Designing a minibinder for ribosomal RNA small subunit methyltransferase G

Target sequence: MNPEEFILELSKHNFELSDKQKQQFKLYFKYLIEVNEHVNLTRITEENEVYLKHFFDSVTPLFTFGEVFKDGATLCDVGAGAGFPSIPLKILNPTLKVTIVDSLAKRLTFLKNLIEKLGLTDVELVHGRAEDVGQNKLYREKFDLVTARAVARMSVLSEYCLPLVKKGGYFIALKGPKAEDELDDGQKALEVLGGKLVKEEELTLPHSKEERTLILVKKIKQTPKKYPRQAGTPRRKPIH

Starting binder sequence: QPESPSVRLVVPPEEEALYRFLSRNPAAKRALWEAFGALDDGSDGEPTEAEEAAQRELVRRYVEQLERQ

This is the structural model for those sequences.
């Protein structure tokens, strides 16, 4: 997917990019590649692959779950890495109030500089583990939306994310092609953590064989104070 | 081109003095960022325990060095 194809695909979903937004994605790509030569941020570095597997992949929740992205919604992105999915989402919907949680300072340093270069406002960066942030009263159960694009099992990802979602809000997981087996493995975790599966959407990225599964979880009750457990425990002993 | 509003970076309390120093010292900020980038693994997935431990040790050394000034 080259940049022109990216613009056309977004237009098919009623997202008409402004000249500013087009330049924001172009600058994002250029700065990401420049920094990645000295600071290992991503293994996907070719322009057409970045536009497909990072930029377009990141914005698919706006097409499939657009009804939950209300104007001015608070969004926490857990383990965003080089800013995926939250920064592409913020470019397309500038009204979002974004908080990014990541445990690696190299990623947050890149993101701070990127956000300044893109001229984005209402973005906060938090250096910490999701387990610690999810126990912090400033962040616990404060977000309308929590996103994660991760390889972690659904049971683990749910323990990172659901404690951050306010009651009536949503957790959105961006997963690869094995989400159905992973979702079955995570159903107990959703129930324990106060979440309910609302929707599962399977899609293929345009003009590719890249399969994706998007999972929408509603926060229907408060997460018990026990969760998230101590940093590292969710990964070692997932809820099952 | 006018600078965009500063983005807020929230850090652990033990790192606050270091990040305050870095905000005033661009060369030191660049050097530390490149040192973080040299910590292994170019993946954008969940950090390993080894990566997190190496980062904590690097930060500890810089904080100690700063406190000796």
């Amino acid at each position: 997917m080259n940049p022109e194809e990216f613009i056309l695909e977004l237009s098919k979903h009623n997202f008409e990019l402004s000249d500013k937004q087009k330049q924001q994605f172009k600058l994002y790509f250029k700065y990401l590649i420049e920094v990645n030569e000295h600071v290992n941020l991503t293994r996907i570095t070719e322009e057409n692959e970045v536009y497909l597997k990072h930029f377009f992949d990141s914005v698919t929740p706006l097409f499939t779950f657009g009804e939950v992205f209300k104007d001015g919604a608070t969004l926490c992105d857990v383990g965003a890495g080089a800013g995926f999915p939250s920064i592409p989402l913020k470019i397309l919907n500038p009204t979002l109030k974004v908080t990014i949680v990541d445990s690696l300072a190299k990623r947050l340093t890149f993101l701070k500089n990127l956000i300044e270069k893109l001229g984005l406002t209402d973005v906060e960066l938090v250096h910490g583990r999701a387990e610690d942030v999810g126990q912090n009263k400033l962040y616990r159960e404060k977000f309308d939306l929590v996103t994660a694009r991760a390889v972690a099992r659904m049971s683990v990802l749910s323990e990172y994310c659901l404690p951050l979602v306010k009651k009536g809000g949503y957790f959105i997981a961006l997963k690869g092609p094995k989400a159905e087996d992973e979702l079955d493995d995570g159903q107990k975790a959703l129930e324990v953590l106060g979440g309910k599966l609302v929707k599962e959407e399977e899609l293929t990225l345009p003009h590719s064989k890249e399969e994706r599964t998007l999972i929408l979880v509603k926060k229907i009750k408060q997460t018990p104070k026990k969760y998230p457990r101590q940093a590292g425990t969710p990964r070692r002993k997932p809820i099952h | 081109q006018p600078e965009s509003p500063s983005v807020r970076l929230v850090v652990p309390p033990e790192e606050e003095a270091l990040y305050r120093f870095l905000s005033r010292n661009p060369a030191a900020k660049r050097a530390l960022w490149e040192a973080f980038g040299a910590l292994d693994d170019g993946s954008d997935g969940e950090p390993t325990e080894a990566e997190e431990a190496a980062q904590r040790e690097l930060v500890r050394r810089y904080v100690e060095q700063l406190e000796r000034q």

All structures and binding effects here are model predictions, so experiments might show something different.

The first design changes binder Trp33 to Phe, in the second helix. The tryptophan lies against the target's Val35, Val39, Lys106, Thr109 and Phe110 and hydrogen-bonds to the Lys106 backbone. Should this edit be avoided?

Prediction: No, it boosts binding, and this design becomes the baseline. Phenylalanine gives up Lys106 but keeps the other partners, while binder Lys29 gains a hydrogen bond to target Asn113. A plain aromatic ring seems sufficient for this largely nonpolar patch.

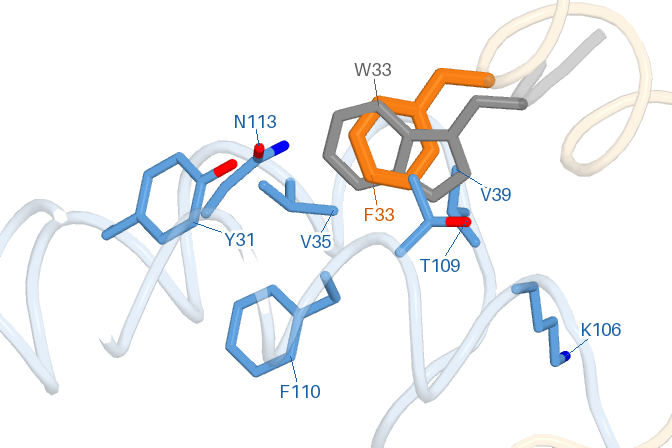
Trp33 to Phe near target Val35, Val39, Thr109 and Phe110, with the old side chain gray, the new one orange and target residues blue. Only one of the repeated predictions is pictured each time, with dashes for its possible hydrogen bonds; the text counts only contacts that most of the models share.

Binder Ser43, in a loop, rests on the target's Asn40 and Thr42. Would Ser43 to Pro hurt the binder's grip?

Prediction: Yes, it would weaken binding, so the baseline stays. Proline keeps both contacts and adds target Arg43, which leaves the loss unexplained.

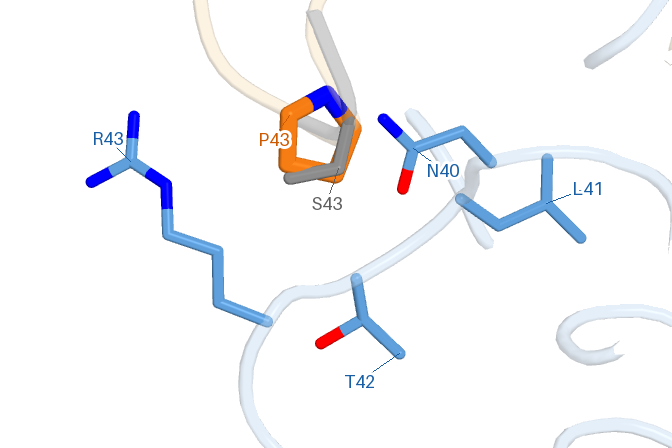
Ser43 to Pro beside target Asn40, Leu41, Thr42 and Arg43.

The next design combines Ser43 to Pro with Phe36 to Trp and Gln55 to Asp. Besides the serine's loop contacts, Phe36 in the second helix touches target Val39, Ala105 and Lys106, and Gln55 in the third hydrogen-bonds to the backbone of the latter two. Relative to the baseline, is this a tighter or a looser binder?

Prediction: Much tighter, and all three edits carry forward. Trp36 extends to target Thr109, Pro43 adds target Leu41 and Arg43, and Asp55 keeps the backbone bonds, where its charge may suit the start of a target helix. Proline alone did worse, so the gain probably involves the other edits, though none is isolated.

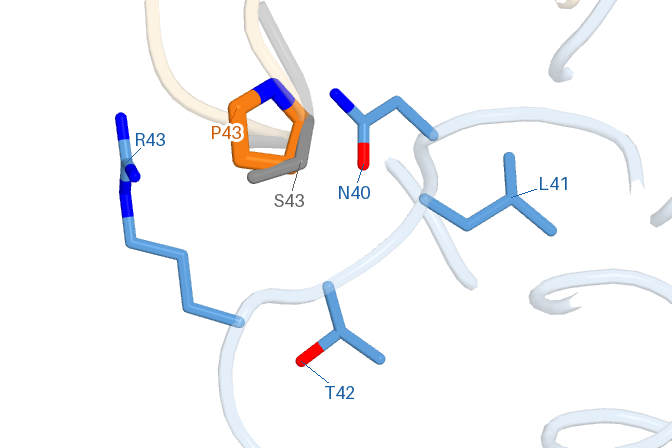
Ser43 to Pro with target residues Asn40 through Arg43.

Binder Val7, just ahead of the strand, sits against target Ile115 and Leu125. Is binding lower or higher after Val7 to Trp?

Prediction: Much lower, and the edit is dropped. Tryptophan keeps Ile115 and reaches target Lys112, Glu116 and Val123, but loses Leu125. Binder Leu9 also parts from Lys112, suggesting that the ring is too bulky for this spot.

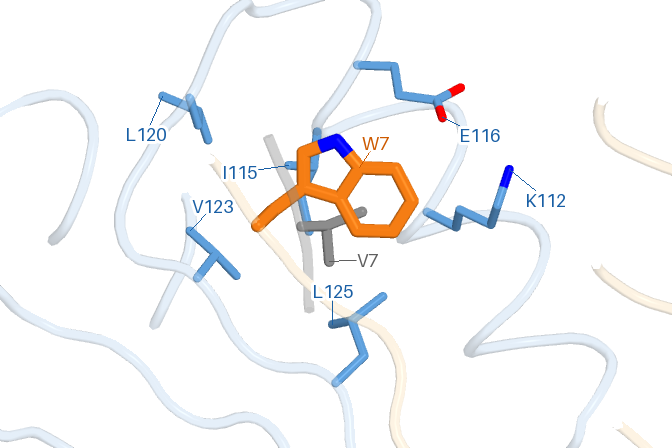
Val7 to Trp near target Lys112, Ile115, Glu116 and Leu125.

Binder Phe33 covers target Val35, Val39, Thr109 and Phe110. The binder's loop residue Glu46 forms salt bridges with target Arg129 and Arg235 and a hydrogen bond with Tyr160. Does Phe33 to Val together with Glu46 to Ser disrupt association?

Prediction: Yes, severely, and the baseline stands. Val33 only grazes target His38 and Val39, and Ser46 finds no lasting partner. Losing either the nonpolar cover or the charge pairing could be responsible.

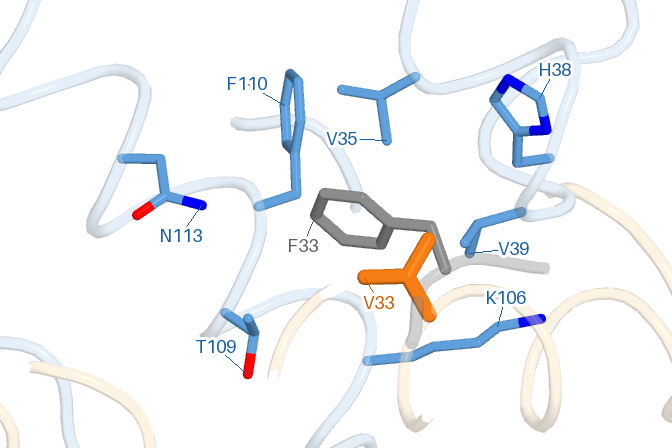
Phe33 to Val near target Val35, His38, Val39 and Phe110.

Another design makes Phe33 to His, Asp44 to Gln and Gly45 to Trp. Phe33 fills its nonpolar patch, while in the binder's loop Asp44 brushes target Leu41, Arg43 and Arg107, and the Gly45 backbone hydrogen-bonds to Arg107. Should this combination be avoided?

Prediction: Yes, binding drops sharply, so it is discarded. Both new loop residues bond to Arg107 through their backbones, and Trp45 reaches a new target site including Val78, Gly79, Ala150 and Tyr160. However, His33 loses target Thr109 and Phe110. The extra burial may fail to offset that loss, or may itself strain the loop.

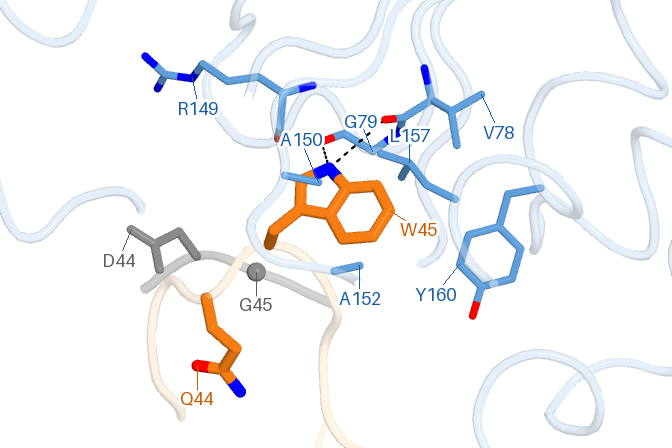
Gly45 to Trp and Asp44 to Gln, with target Val78, Gly79, Ala150, Leu157 and Tyr160.

Binder Ser6, in the opening loop, skims the target around Ile115 and Leu120. Binder Trp36 and Asp55 both engage target Ala105 and Lys106. Would Ser6 to Arg, Trp36 to Asp and Asp55 to Leu hurt the binder's grip?

Prediction: Yes, greatly, and none is kept. No reliable bound arrangement emerges, so new contacts cannot be read. Plausibly, aspartate cannot replace a broad ring, and leucine cannot accept the hydrogen bonds available at position 55.

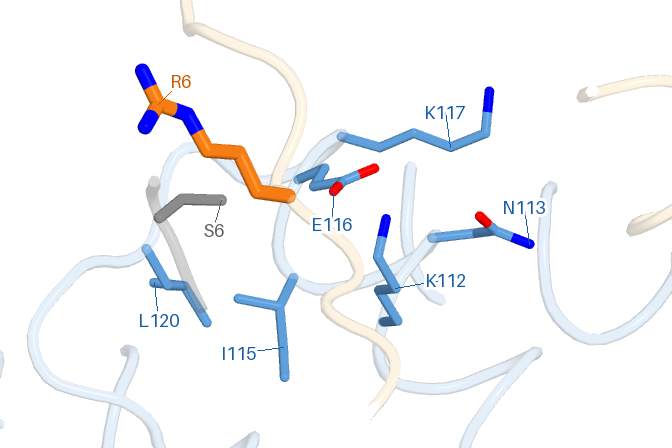
Ser6 to Arg, overlaid on the baseline's pose, near target Ile115, Glu116, Lys117 and Leu120.

Now the edits are Arg30 to His, Trp36 to Leu and Pro43 to Trp. Arg30, in the binder's second helix, touches target His38, Trp36 spans target Val39, Ala105, Lys106 and Thr109, and Pro43 lies along the target loop from Asn40 to Arg43. Is this binder tighter or looser than the baseline?

Prediction: Far looser, so the baseline remains. His30 has no stable contact, Leu36 loses Val39 and Thr109, and Trp43 loses target Leu41. Each position covers less of the target, so the blame may be shared.

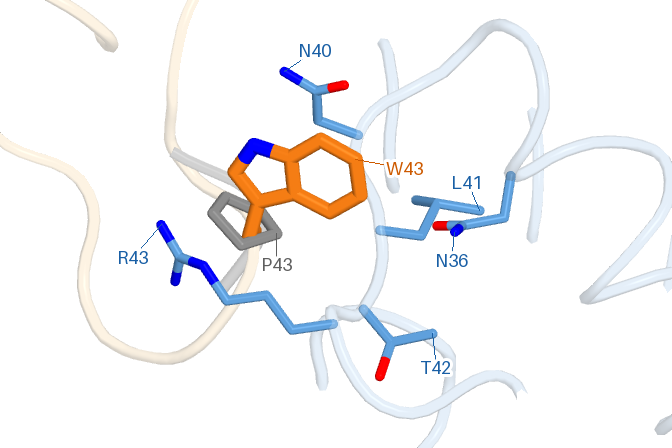
Pro43 to Trp near target Asn36, Asn40, Thr42 and Arg43.

Pro43 to Trp is also tried with Glu34 to Asp and Glu52 to Asp. Pro43 lines the same target loop. Binder Glu34, in the second helix, leans on and hydrogen-bonds to target His38, and Glu52, in the third, engages target Ser103 and Arg129. Is binding lower or higher afterward?

Prediction: Much lower, and these edits are left behind. The shorter aspartates keep the hydrogen bonds and the Arg129 salt bridge but lose the close packing. Trp43 gains a backbone bond to target Arg107 yet again misses Leu41. Preserving polar links is apparently not enough.

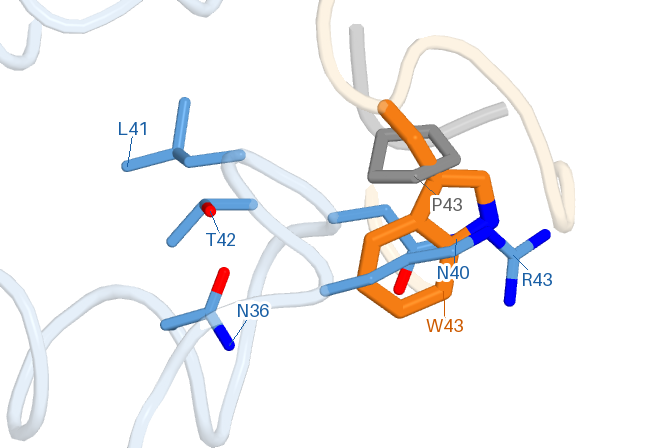
Pro43 to Trp alongside target Asn40, Leu41, Thr42 and Arg43.

The binder's loop residue Asp41 forms a salt bridge with target Lys106 and a backbone hydrogen bond with target Asn40. Does Asp41 to Ala disrupt association?

Prediction: Yes, association weakens, and Asp41 stays. Alanine makes no persistent contact, although binder Asp40 takes over the Lys106 bridge. Farther away, binder Pro12 loses target His127 and binder Trp36 loses target Val39, hinting at a wider shift.

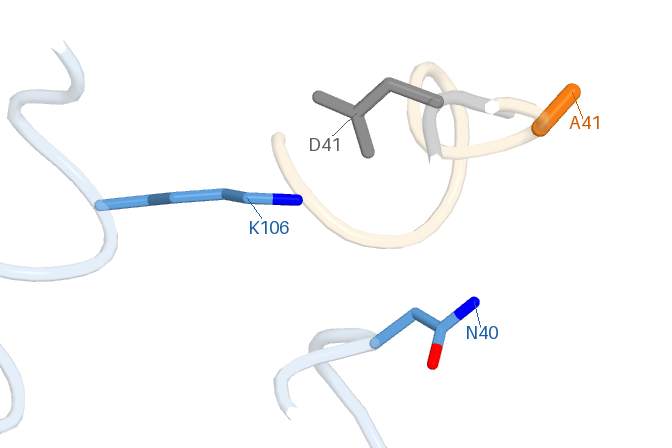
Asp41 to Ala near target Asn40 and Lys106.

Should Asp41 to Ser, at the same binder position facing target Asn40 and Lys106, be avoided?

Prediction: Not necessarily; it is about neutral, and the baseline is unchanged. Serine also lacks a lasting contact, so the salt bridge looks dispensable. A small polar residue may support this loop's shape better than alanine does.

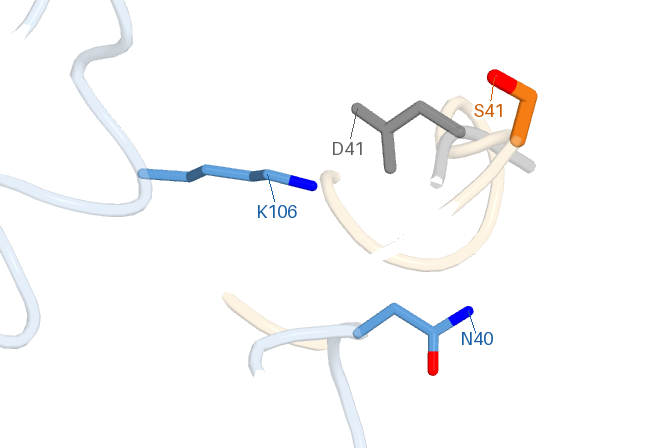
Asp41 to Ser near target Asn40 and Lys106.

Binder Tyr19, in the first helix, hydrogen-bonds to the side chain and backbone of target Thr109 and lies against Thr109 and Lys112. Would Tyr19 to Trp hurt the binder's grip?

Prediction: Yes, it would weaken binding, and it is not adopted. Tryptophan touches target Ala105 and Thr109 but loses Lys112 and the hydrogen bonds. A larger ring seems a poor substitute for a well-placed hydroxyl.

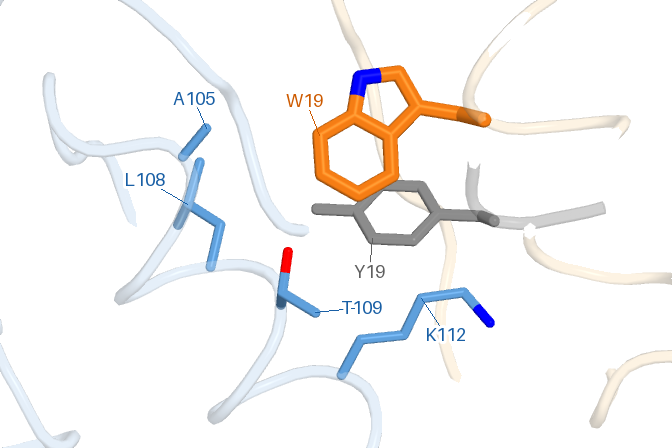
Tyr19 to Trp near target Ala105, Leu108, Thr109 and Lys112.

The following design pairs Val10 to Ile with Tyr19 to Val. Val10, in the binder's strand, touches target Glu124 and Val126 and pairs its backbone with Leu125 and His127, while Tyr19 holds target Thr109 and Lys112. Is the result tighter or looser than the baseline?

Prediction: Looser, so neither edit is retained. Ile10 reproduces all the strand contacts, whereas Val19 no longer holds the target. Shortening residue 19 is the likelier cause, though the pair is not separated.

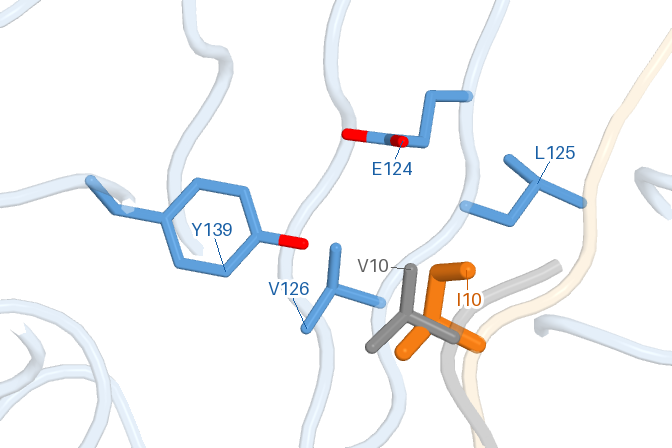
Val10 to Ile beside target Glu124, Leu125, Val126 and Tyr139.

Binder Glu15, in the first helix, touches target Ala105 and hydrogen-bonds to His127. The binder's loop residue Gly42 only brushes target Asn40 and Lys106. Is binding lower or higher after Glu15 to Met and Gly42 to Asp?

Prediction: Higher, and this becomes the baseline. Met15 gives up the hydrogen bond but lies against target Ala105, Leu108 and His127. Binder Asp42 and Asp44 both form salt bridges with target Arg43. Better nonpolar packing, added charge pairing or both may explain the gain.

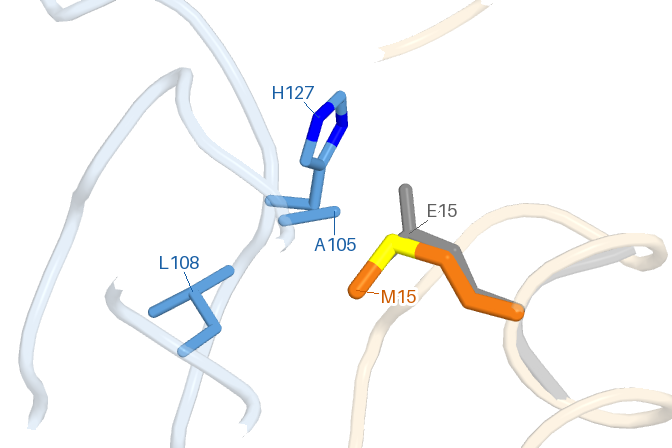
Glu15 to Met near target Ala105, Leu108 and His127.

In this baseline, binder Phe33 still covers target Val35, Val39, Thr109 and Phe110. Does restoring the original residue, Phe33 to Trp, disrupt association?

Prediction: No, association is essentially unaffected, and Phe33 stays. Tryptophan covers the same patch plus target His38, while binder Lys29 loses its bond to target Asn113. Phenylalanine's earlier advantage appears to depend on the surrounding sequence.

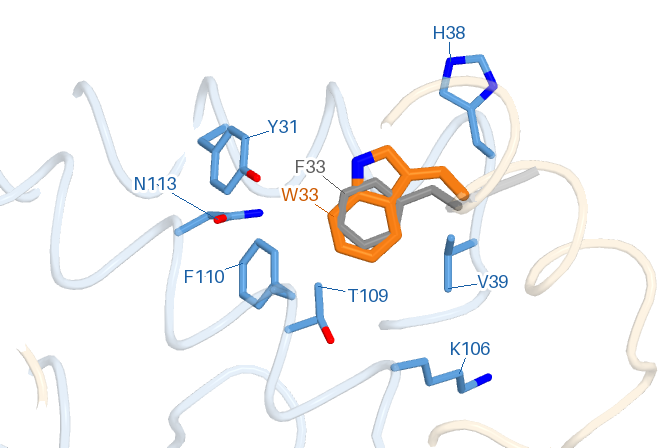
Phe33 to Trp near target His38, Val39, Thr109, Phe110 and Asn113.

Binder Tyr19 continues to touch target Lys112 and bond to Thr109. Should Tyr19 to Gln be avoided?

Prediction: Yes, binding drops, and tyrosine remains. Glutamine keeps both neighbors and the side-chain hydrogen bond but misses the Thr109 backbone. Together with the tryptophan and valine designs, this suggests that the site rewards tyrosine's particular reach and hydroxyl placement.

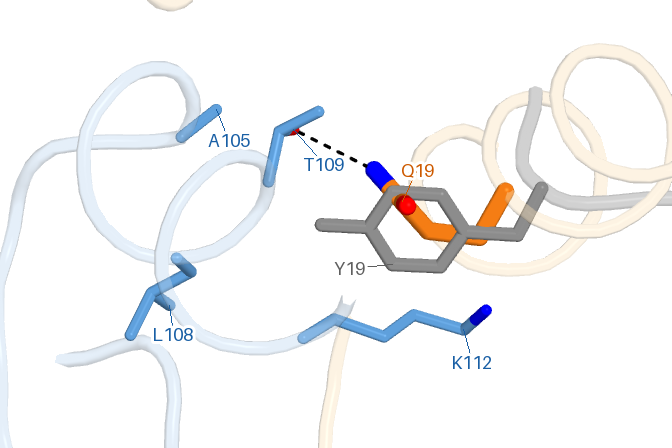
Tyr19 to Gln near target Thr109 and Lys112.

Binder Pro12, just after the strand, touches target His127, as does Met15. Pro47, in the binder's long loop, rests on target Leu104 and bonds through its backbone to Arg235. Would Pro12 to Gln, Met15 to Trp and Pro47 to Gln hurt the binder's grip?

Prediction: Yes, substantially, so the baseline holds. Trp15 adds a hydrogen bond to His127 and Gln47 adds bonds to target Ser103 and Arg107, but Gln12 hardly reaches His127 and the binder's strand loses packing on target Glu124 and Val126. Removing the prolines may loosen the backbone, or the tryptophan may crowd the strand.

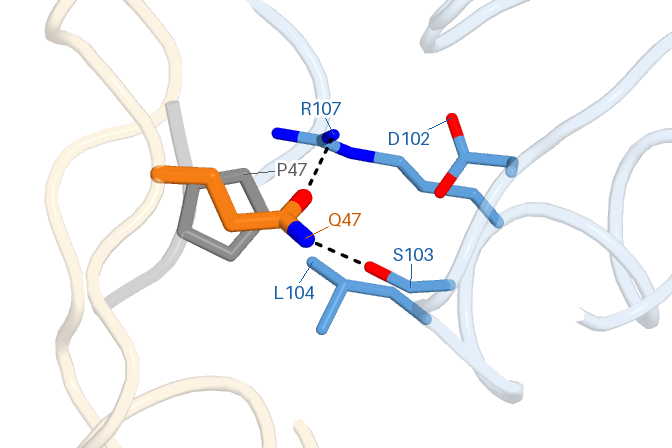
Pro47 to Gln near target Asp102, Ser103, Leu104 and Arg107.

Binder Phe33 sits on its nonpolar patch, while in the third helix Glu49 has no regular partner and Glu51 just skims target Leu104. With Phe33 to Tyr, Glu49 to Met and Glu51 to Lys, is the binder tighter or looser than the baseline?

Prediction: Looser, and the edits are rejected. Tyr33 bonds to target Asn113 but loses Thr109 and Phe110, Met49 touches target Ala231, and Lys51 remains peripheral. The hydroxyl may pull the ring off its patch, though the charge changes could also matter.

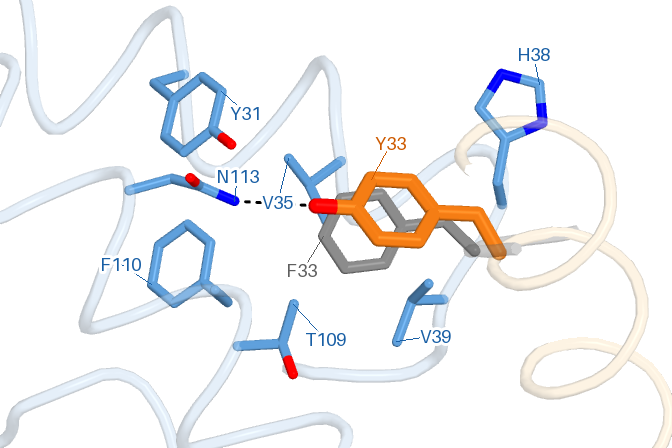
Phe33 to Tyr near target Val35, Val39, Phe110 and Asn113.

The best design overall carries Glu15 to Met, Trp33 to Phe, Phe36 to Trp, Gly42 to Asp, Ser43 to Pro and Gln55 to Asp. Its modelled interface is confident, and it is predicted to bind far better than the starting design.

Final binder sequence: QPESPSVRLVVPPEMEALYRFLSRNPAAKRALFEAWGALDDDPDGEPTEAEEAADRELVRRYVEQLERQ

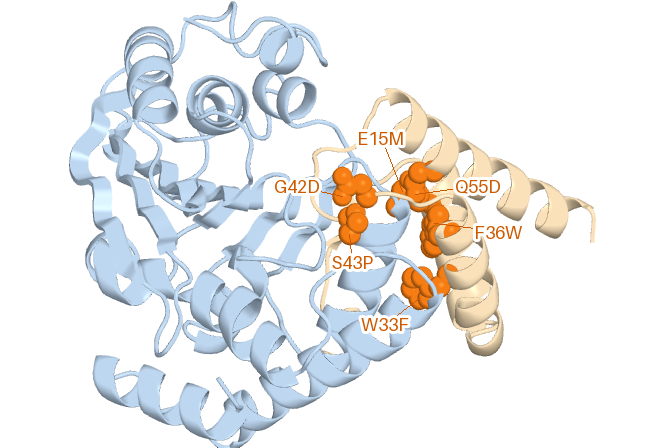
The final complex, with the target pale blue, the binder pale orange and side chains that differ from the start as orange spheres.

The predictions favor a binder whose residues 8 to 10 pair with the target strand from Val123 to His127, flanked by compact Val7 and Pro12. Against the target helix beginning at Ala105, they favor nonpolar Met15, hydrogen-bonding Tyr19, a broad ring at 36 and Asp55 to accept backbone hydrogen bonds. Position 33 suits Phe, or Trp in the final context, spanning target Val35, Val39, Thr109 and Phe110. Acidic residues complement the target's arginines, with binder Asp42 and Asp44 at Arg43, Glu46 at Arg129 and Arg235, and Glu52 at Arg129. Binder position 41 tolerates Asp or Ser, and Pro43 is favored only alongside its companion edits.

The predictions argue against tryptophan at binder position 7, alanine at 41, and the replacements tried for Tyr19. With less certainty, because the edits came in groups, they also disfavor small or polar residues at 33 and 36, tryptophan at 43 and 45, shortening the interface glutamates, and removing Pro12 and Pro47. New contacts do not reliably improve predicted binding when existing packing is lost.